# Mutating a minibinder against a MarR family regulator

The target, a MarR family DNA-binding transcriptional regulator from Nakamurella: MAMETRSRSTPESGAEADELTTELIMQLARRTAFESAAQLAPLGLTPAQFAVVDFLLSGRSSATQAEIARSVGVEQPTMAATLRRMERDNLIVRVADPADGRQSFVSPTPAVKRKRAKLAAARHRVEATVLAALDETERRELRRLLTKVQTASAVVRPRTPSRHS

The starting binder, 90 residues long: NDEEDENSPSGRRARSLFRRIVDLYNRVLFLGEVALVSEMARLLERLWDVYDNPNLTKRQKARIQFMISISDILLPSAYKIKREYEAAQQ

Folding the sequences together gives this model.
Amino acid sequence: MAMETRSRSTPESGAEADELTTELIMQLARRTAFESAAQLAPLGLTPAQFAVVDFLLSGRSSATQAEIARSVGVEQPTMAATLRRMERDNLIVRVADPADGRQSFVSPTPAVKRKRAKLAAARHRVEATVLAALDETERRELRRLLTKVQTASAVVRPRTPSRHS
Amino acid sequence: NDEEDENSPSGRRARSLFRRIVDLYNRVLFLGEVALVSEMARLLERLWDVYDNPNLTKRQKARIQFMISISDILLPSAYKIKREYEAAQQ
Repeated sequence: MAMETRSRSTPESGAEADELTTELIMQLARRTAFESAAQLAPLGLTPAQFAVVDFLLSGRSSATQAEIARSVGVEQPTMAATLRRMERDNLIVRVADPADGRQSFVSPTPAVKRKRAKLAAARHRVEATVLAALDETERRELRRLLTKVQTASAVVRPRTPSRHS
Repeated sequence: NDEEDENSPSGRRARSLFRRIVDLYNRVLFLGEVALVSEMARLLERLWDVYDNPNLTKRQKARIQFMISISDILLPSAYKIKREYEAAQQ
């Protein structure tokens, strides 16, 4: 618990919060999530489905379930459920390996391929909306700083849950 | 009508599932309770079950799809936290 009491007597010049930068990052992540959902809904994709499509469209054509799960950052049961729904909805197809009929690869359908430009535009609209207050120079600097933080070698160890008895 | 859609059994169930998913995410993020990530995934599957109800109005489907969309963003983040926690334990 912080010993410092939040001041409520005289906020300076409209500055409202002594929030930490990491707390601001969390607020922006929530805003980004909201905007992403809003921009993708008219395209008929959830963010998980978009992540799959984005991976497939950025690659050479196809991938196994395991490769997609690794790229999207979920465990295989979650990816299996996502892909099953996408196949049901004609967003992907499974393509048997001609050299090994036991293996299959996931590929986007032609309908999804035709949406490539709209999907790219939606992605950029999310960024433009969330970062609307920043000019181009400020956006580049923000990206540089965030990238610097992400690539630092310091490993933030996950906090161990409190033990109770 | 709009009020009936929001207060239908499907609407109430979807909101309950979604609120629970968000609550579990916050516990993973702020309290490190990474064992809860699998429960988040199970709840998301229940939310999809509600979405797949053939009797939903278009408005109900859109609202549930939005909840699924938010959950789709939260779940990979929770998995990442879990992987980082597990790596630090080894």

All structures and effects on binding described here were computational judgments based on predicted complexes, not measurements.

The binder met the site mainly through its fourth helix, which lay across the target's Ala33, Phe34, Ala37, Thr46, Pro47 and Ala48 and continued to Val74, Glu75 and Thr78. Its third helix faced the target's Arg85 and Arg88. Each mutant was made from, and compared with, the best design so far, called the reference.

## 1. Aspartate 72 to glutamate

The binder's Asp72, in helix 4, hydrogen-bonded to the target's Thr46 and the backbone of Ala48, and packed against Pro47 and Ala48. With glutamate the modelled interface improved, and this mutant became the reference.

Glu72 kept both hydrogen bonds and the Ala48 packing, but left Pro47 as the pose shifted. Its extra methylene may have let the carboxylate reach the same partners with the helix better seated.

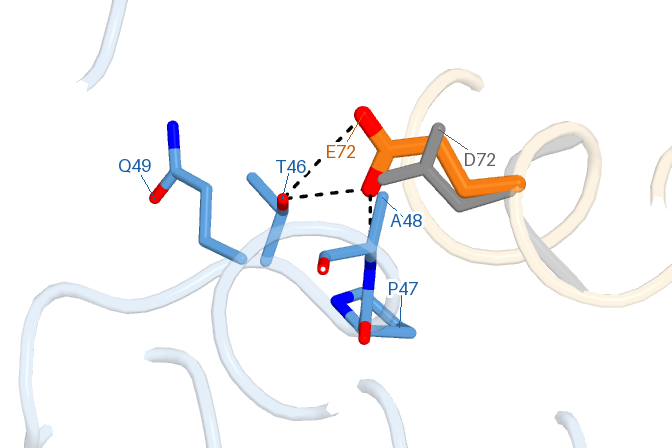
Aspartate 72 (gray, the old side chain) to glutamate (orange, the new), with the target's Thr46, Pro47, Ala48 and Gln49 in blue. Dashes in these pictures mark polar contacts in a single prediction; the text counts only contacts that most of the models share.

## 2. Glutamate 45 to arginine

In helix 3, the binder's Glu45 formed a salt bridge with the target's Arg85. Reversing its charge was predicted to destabilize the complex.

Arg45 rested against the target's Ala81, while the binder's Asp52 picked up a bridge to Arg85. That rearrangement apparently could not offset losing the original pair and bringing two positive charges together.

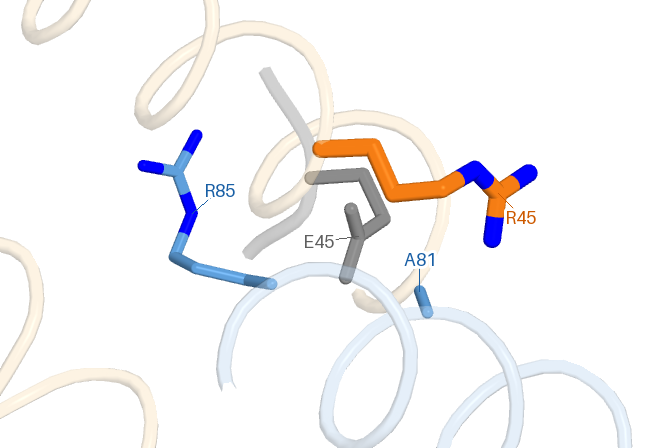
Glutamate 45 to arginine, with the target's Ala81 and Arg85.

## 3. Alanine 88 to serine

Near the end of helix 4, the binder's Ala88 only grazed the target's Thr160. Serine left the modelled interface essentially unchanged, and the reference stood.

Ser88 found no lasting partner, so the added hydroxyl probably had little to contribute.

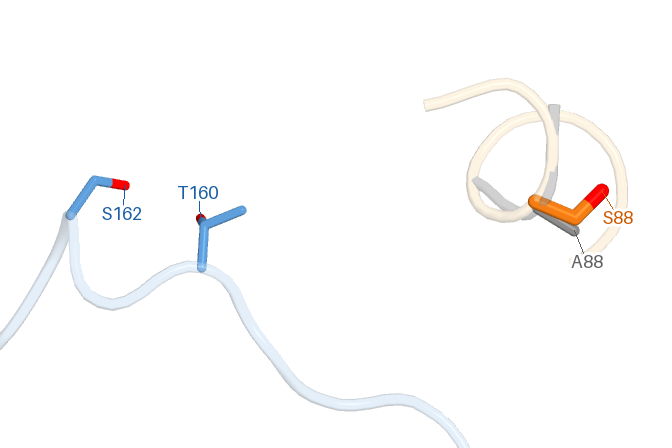
Alanine 88 to serine, with the target's Thr160 and Ser162.

## 4. Tyrosine 79 to isoleucine

The binder's Tyr79, in helix 4, lay against the target's Val74, Glu75 and Thr78 and hydrogen-bonded to Thr78. Isoleucine was expected to hurt binding severely.

Ile79 reached only Val74. A shorter, branched side chain presumably could replace neither the broad ring nor its hydroxyl, although this mutant could not show which mattered more.

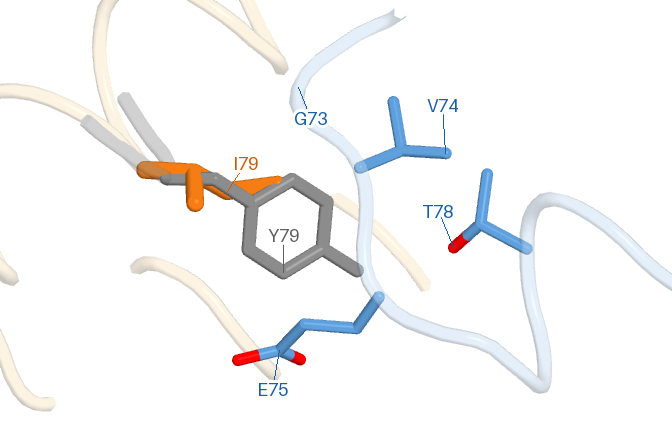
Tyrosine 79 to isoleucine, with the target's Gly73, Val74, Glu75 and Thr78.

## 5. Glutamine 90 to valine

The binder's last residue, Gln90, had no persistent contact with the target. Valine made no appreciable difference to predicted binding and was not kept.

Val90 was equally unengaged, as might be expected at a loose chain end.

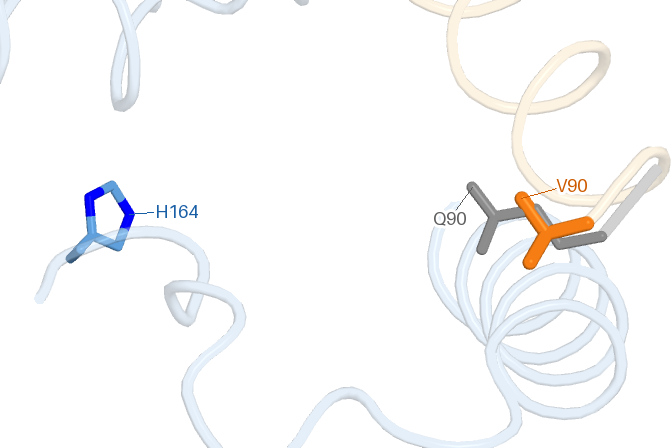
Glutamine 90 to valine, with the target's His164.

## 6. Leucine 75 to alanine

In helix 4, the binder's Leu75 merely brushed the target's Thr78. On shortening it to alanine, the modelled interface deteriorated sharply.

Ala75 made no stable contact. One turn along, the binder's Tyr79 lost its hydrogen bond and packing with the target's Thr78 and touched Gly73 instead. Leucine may therefore have held the tyrosine in place, an indirect role that its own faint contact concealed.

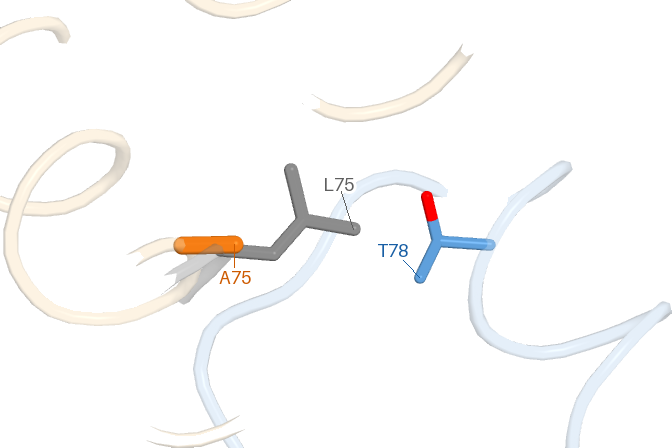
Leucine 75 to alanine, with the target's Thr78.

## 7. Phenylalanine 18 to tyrosine and glutamate 45 to methionine

The binder's Phe18, in helix 2, had no steady partner on the target, whereas Glu45 paired with the target's Arg85. Together the mutations were expected to hurt binding.

Tyr18 remained unengaged, and Met45 settled against the target's Ala81. The binder's Asp52 again bridged to Arg85, and Tyr79 stopped packing against the target's Thr78. Losing the Glu45 salt bridge was a plausible cause, as in mutant 2, but an effect of Tyr18 could not be excluded.

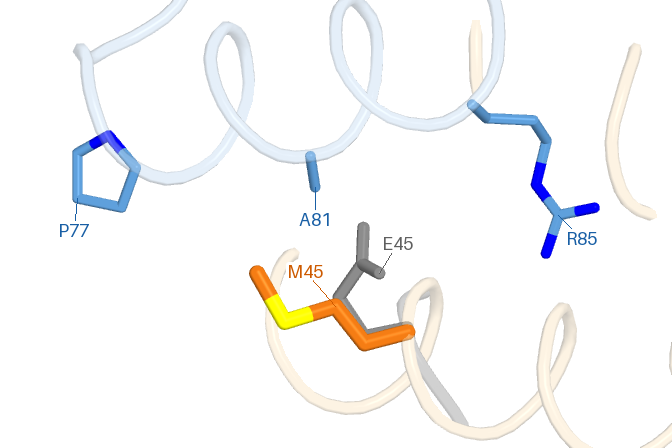
Glutamate 45 to methionine, with the target's Pro77, Ala81 and Arg85.

## 8. Serine 38 to alanine and glutamine 65 to tryptophan

The binder's Ser38, in helix 3, made no lasting target contact, and Gln65, in helix 4, just skimmed the target's Ala41. This pair was predicted to stabilize the complex greatly, and both mutations entered the reference.

Trp65 spread over the target's Gly44, Leu45 and Thr46, and the binder's Arg83 gained contact with the target's Gly73. Ala38 stayed out of contact. A flat indole suits a loop left open by glycine, which offered a likely explanation. However, alanine also favors helix formation, and neither mutation was tested alone.

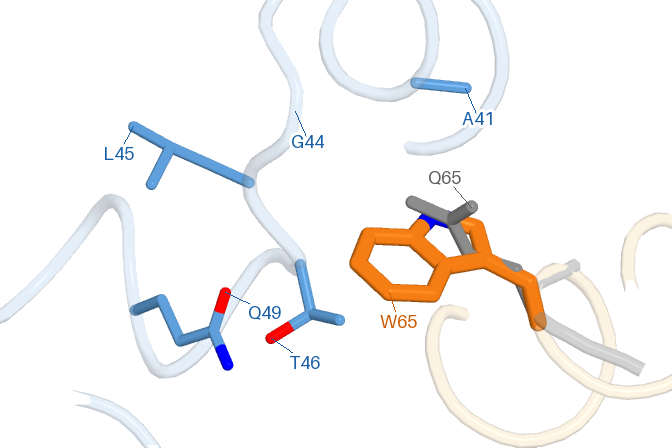
Glutamine 65 to tryptophan, with the target's Ala41, Gly44, Leu45, Thr46 and Gln49.

## 9. Tyrosine 85 to phenylalanine

The binder's Tyr85, late in helix 4, had touched the target's Pro161 at the start but had no steady contact in the reference. Removing its hydroxyl was predicted to be neutral, so tyrosine stayed.

Phe85 also lacked a partner. The binder's Arg83 stopped packing against the target's Gly73, suggesting that this packing contributed little.

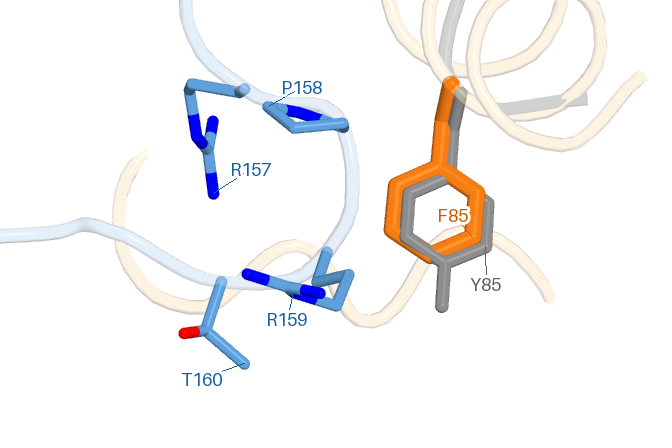
Tyrosine 85 to phenylalanine, with the target's Arg157, Pro158, Arg159 and Thr160.

## 10. Glutamate 45 to tryptophan

The binder's Glu45 still formed its salt bridge with the target's Arg85. Tryptophan was predicted to destabilize the complex drastically.

The mutant could not be placed reliably, so its contacts were unknown. All three replacements at this position removed the negative charge, and the bulky indole may have added crowding to that loss.

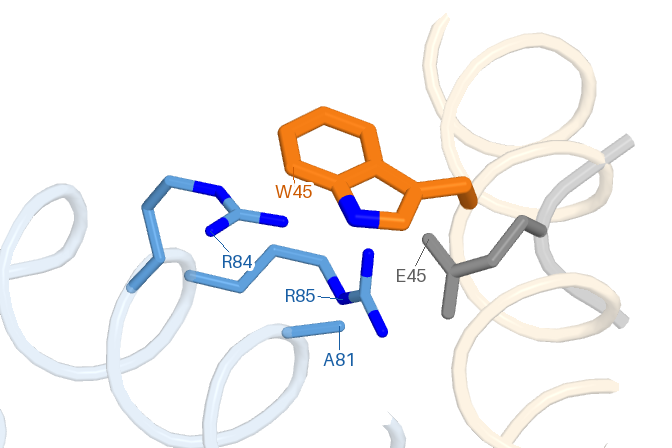
Glutamate 45 to tryptophan, laid onto the earlier design's pose, with the target's Ala81, Arg84 and Arg85.

## 11. Proline 76 to methionine

Within helix 4, the binder's Pro76 rested against the target's Val74. Methionine was expected to help binding and was carried into the reference.

Met76 packed against the target's Pro47 and Ala48 instead. Its flexible, nonpolar chain probably fitted these small hydrophobic residues well. Replacing proline also restored a backbone hydrogen-bond donor, which may have steadied the helix.

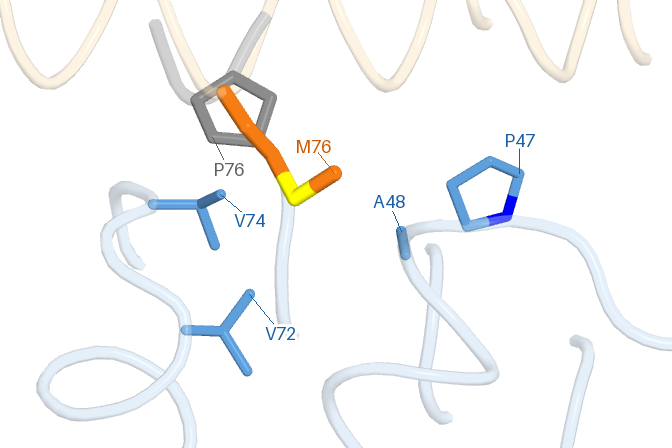
Proline 76 to methionine, with the old binder laid onto the new pose, beside the target's Pro47, Ala48, Val72 and Val74.

## 12. Tyrosine 25 to phenylalanine

The binder's Tyr25, in helix 2, had no regular contact with the target. The modelled interface neither improved nor deteriorated noticeably, and the mutation was set aside.

Phe25 was similarly detached, so the hydroxyl seemed dispensable.

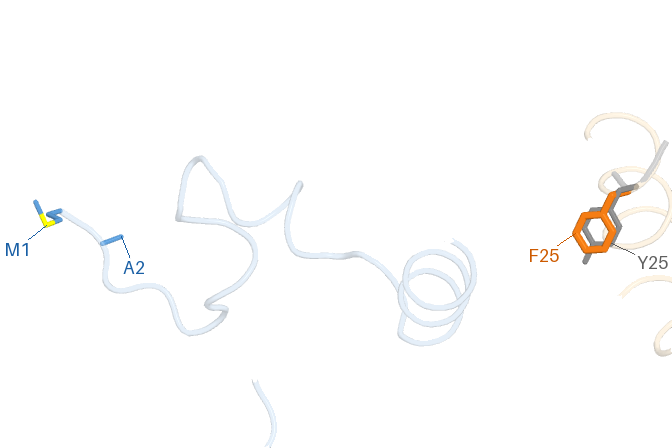
Tyrosine 25 to phenylalanine, with the target's Met1 and Ala2.

## 13. Phenylalanine 66 to glutamine and lysine 82 to histidine

In helix 4, the binder's Phe66 packed against the target's Phe34 and Ala37, while Lys82 formed a salt bridge with the target's Glu75. The modelled interface deteriorated, and neither mutation was kept.

Gln66 retained only Phe34, and His82 scarcely reached Glu75. The binder's Tyr79 moved from the target's Thr78 toward Gly73, and Arg83 lost a hydrogen bond to that glycine's backbone, although Leu29 gained contact with the target's Met26. A polar amide on a hydrophobic patch, or a shorter, mostly uncharged partner for glutamate, could each have explained the decline.

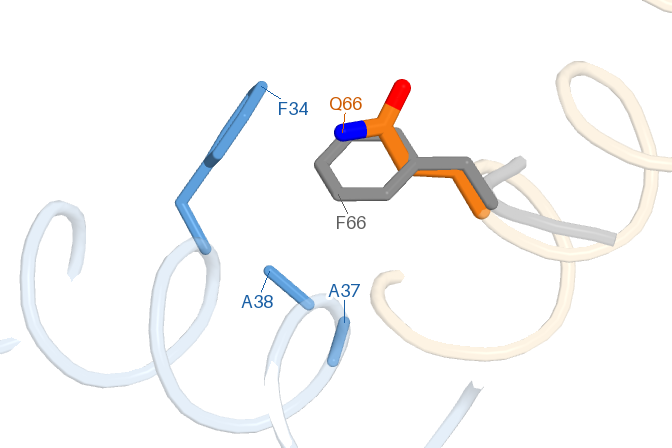
Phenylalanine 66 to glutamine, with the target's Phe34, Ala37 and Ala38.

## 14. Glutamate 72 to valine

The binder's Glu72 packed against the target's Thr46 and Ala48, hydrogen-bonding to the former and to the backbone of the latter. With valine, the modelled interface deteriorated profoundly.

No dependable pose emerged. Aspartate and glutamate had both accepted these hydrogen bonds, which valine's side chain cannot do, so the carboxylate probably anchored the helix.

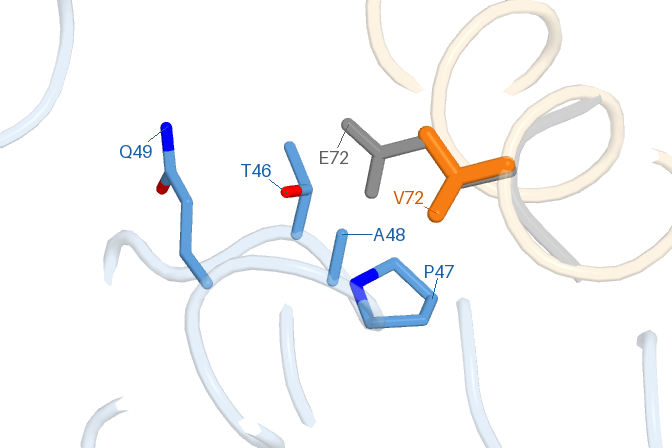
Glutamate 72 to valine, laid onto the earlier design's pose, with the target's Thr46, Pro47, Ala48 and Gln49.

## 15. Tryptophan 65 to phenylalanine and lysine 80 to arginine

The binder's Trp65 covered the target's Gly44, Leu45 and Thr46, while Lys80, further along helix 4, had no steady partner. The combination was predicted to destabilize the complex, leaving the reference in place.

Phe65 reached the same target residues plus Ala41, and Arg80 remained free. Elsewhere, the binder's Tyr79, Arg83 and Leu29 rearranged as in mutant 13. The smaller ring may have seated the helix differently, but its contacts alone did not explain the loss, and Arg80 might have contributed.

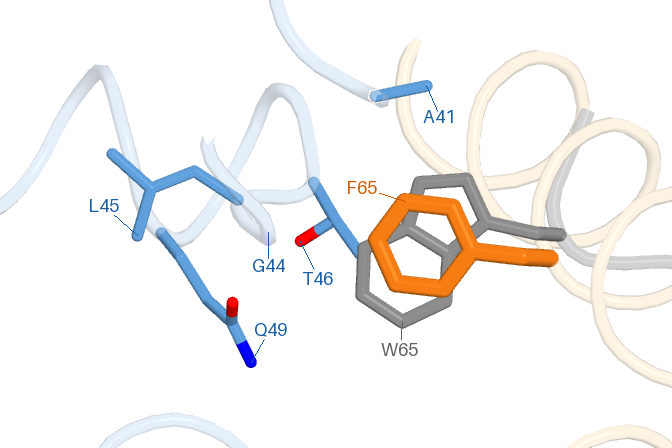
Tryptophan 65 to phenylalanine, with the target's Ala41, Gly44, Leu45, Thr46 and Gln49.

## 16. Tyrosine 25 to tryptophan and glutamine 90 to leucine

The binder's Tyr25 still lacked a stable contact, and Gln90 now lightly touched the target's Arg159 and Thr160. Predicted binding stayed about level, and the reference was retained.

Neither Trp25 nor Leu90 engaged the target. Added hydrophobic surface evidently offered little without a partner.

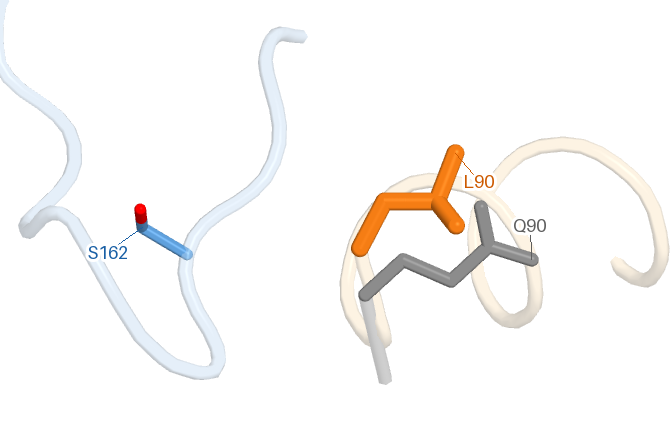
Glutamine 90 to leucine, with the target's Ser162.

## The final design

The best design was mutant 11: NDEEDENSPSGRRARSLFRRIVDLYNRVLFLGEVALVAEMARLLERLWDVYDNPNLTKRQKARIWFMISISEILLMSAYKIKREYEAAQQ

It carried serine 38 to alanine, glutamine 65 to tryptophan, aspartate 72 to glutamate and proline 76 to methionine. Its interface was predicted with confidence and was much improved over the start.

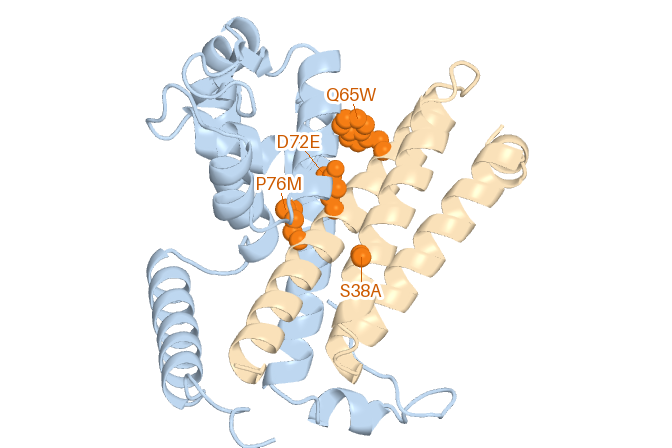
The final complex, with the target pale blue, the binder pale orange and side chains differing from the start as orange spheres.

## What the target wanted

The predictions favored a binder helix anchored by a carboxylate at position 72, preferably glutamate, hydrogen-bonded to the target's Thr46 and Ala48 backbone. Around it they favored nonpolar packing: methionine at 76 against the target's Pro47 and Ala48 and, on evidence from paired mutations, tryptophan at 65 over Gly44 to Thr46 and phenylalanine at 66 against Phe34 and Ala37. Further along, they favored tyrosine at 79 on the target's Thr78, apparently supported by leucine at 75.

Opposite charges completed the modelled interface: the binder's Glu45 faced the target's Arg85 and, less directly tested, Lys82 faced Glu75. The binder's Trp48 on the target's Thr46 and Arg85, and Asp52 on Arg88, also persisted but were never varied.

The predictions argued against removing the acid at 45 or 72 and against shrinking 75 or 79. The mutations tried at binder positions 25, 85, 88 and 90 offered no expected gain.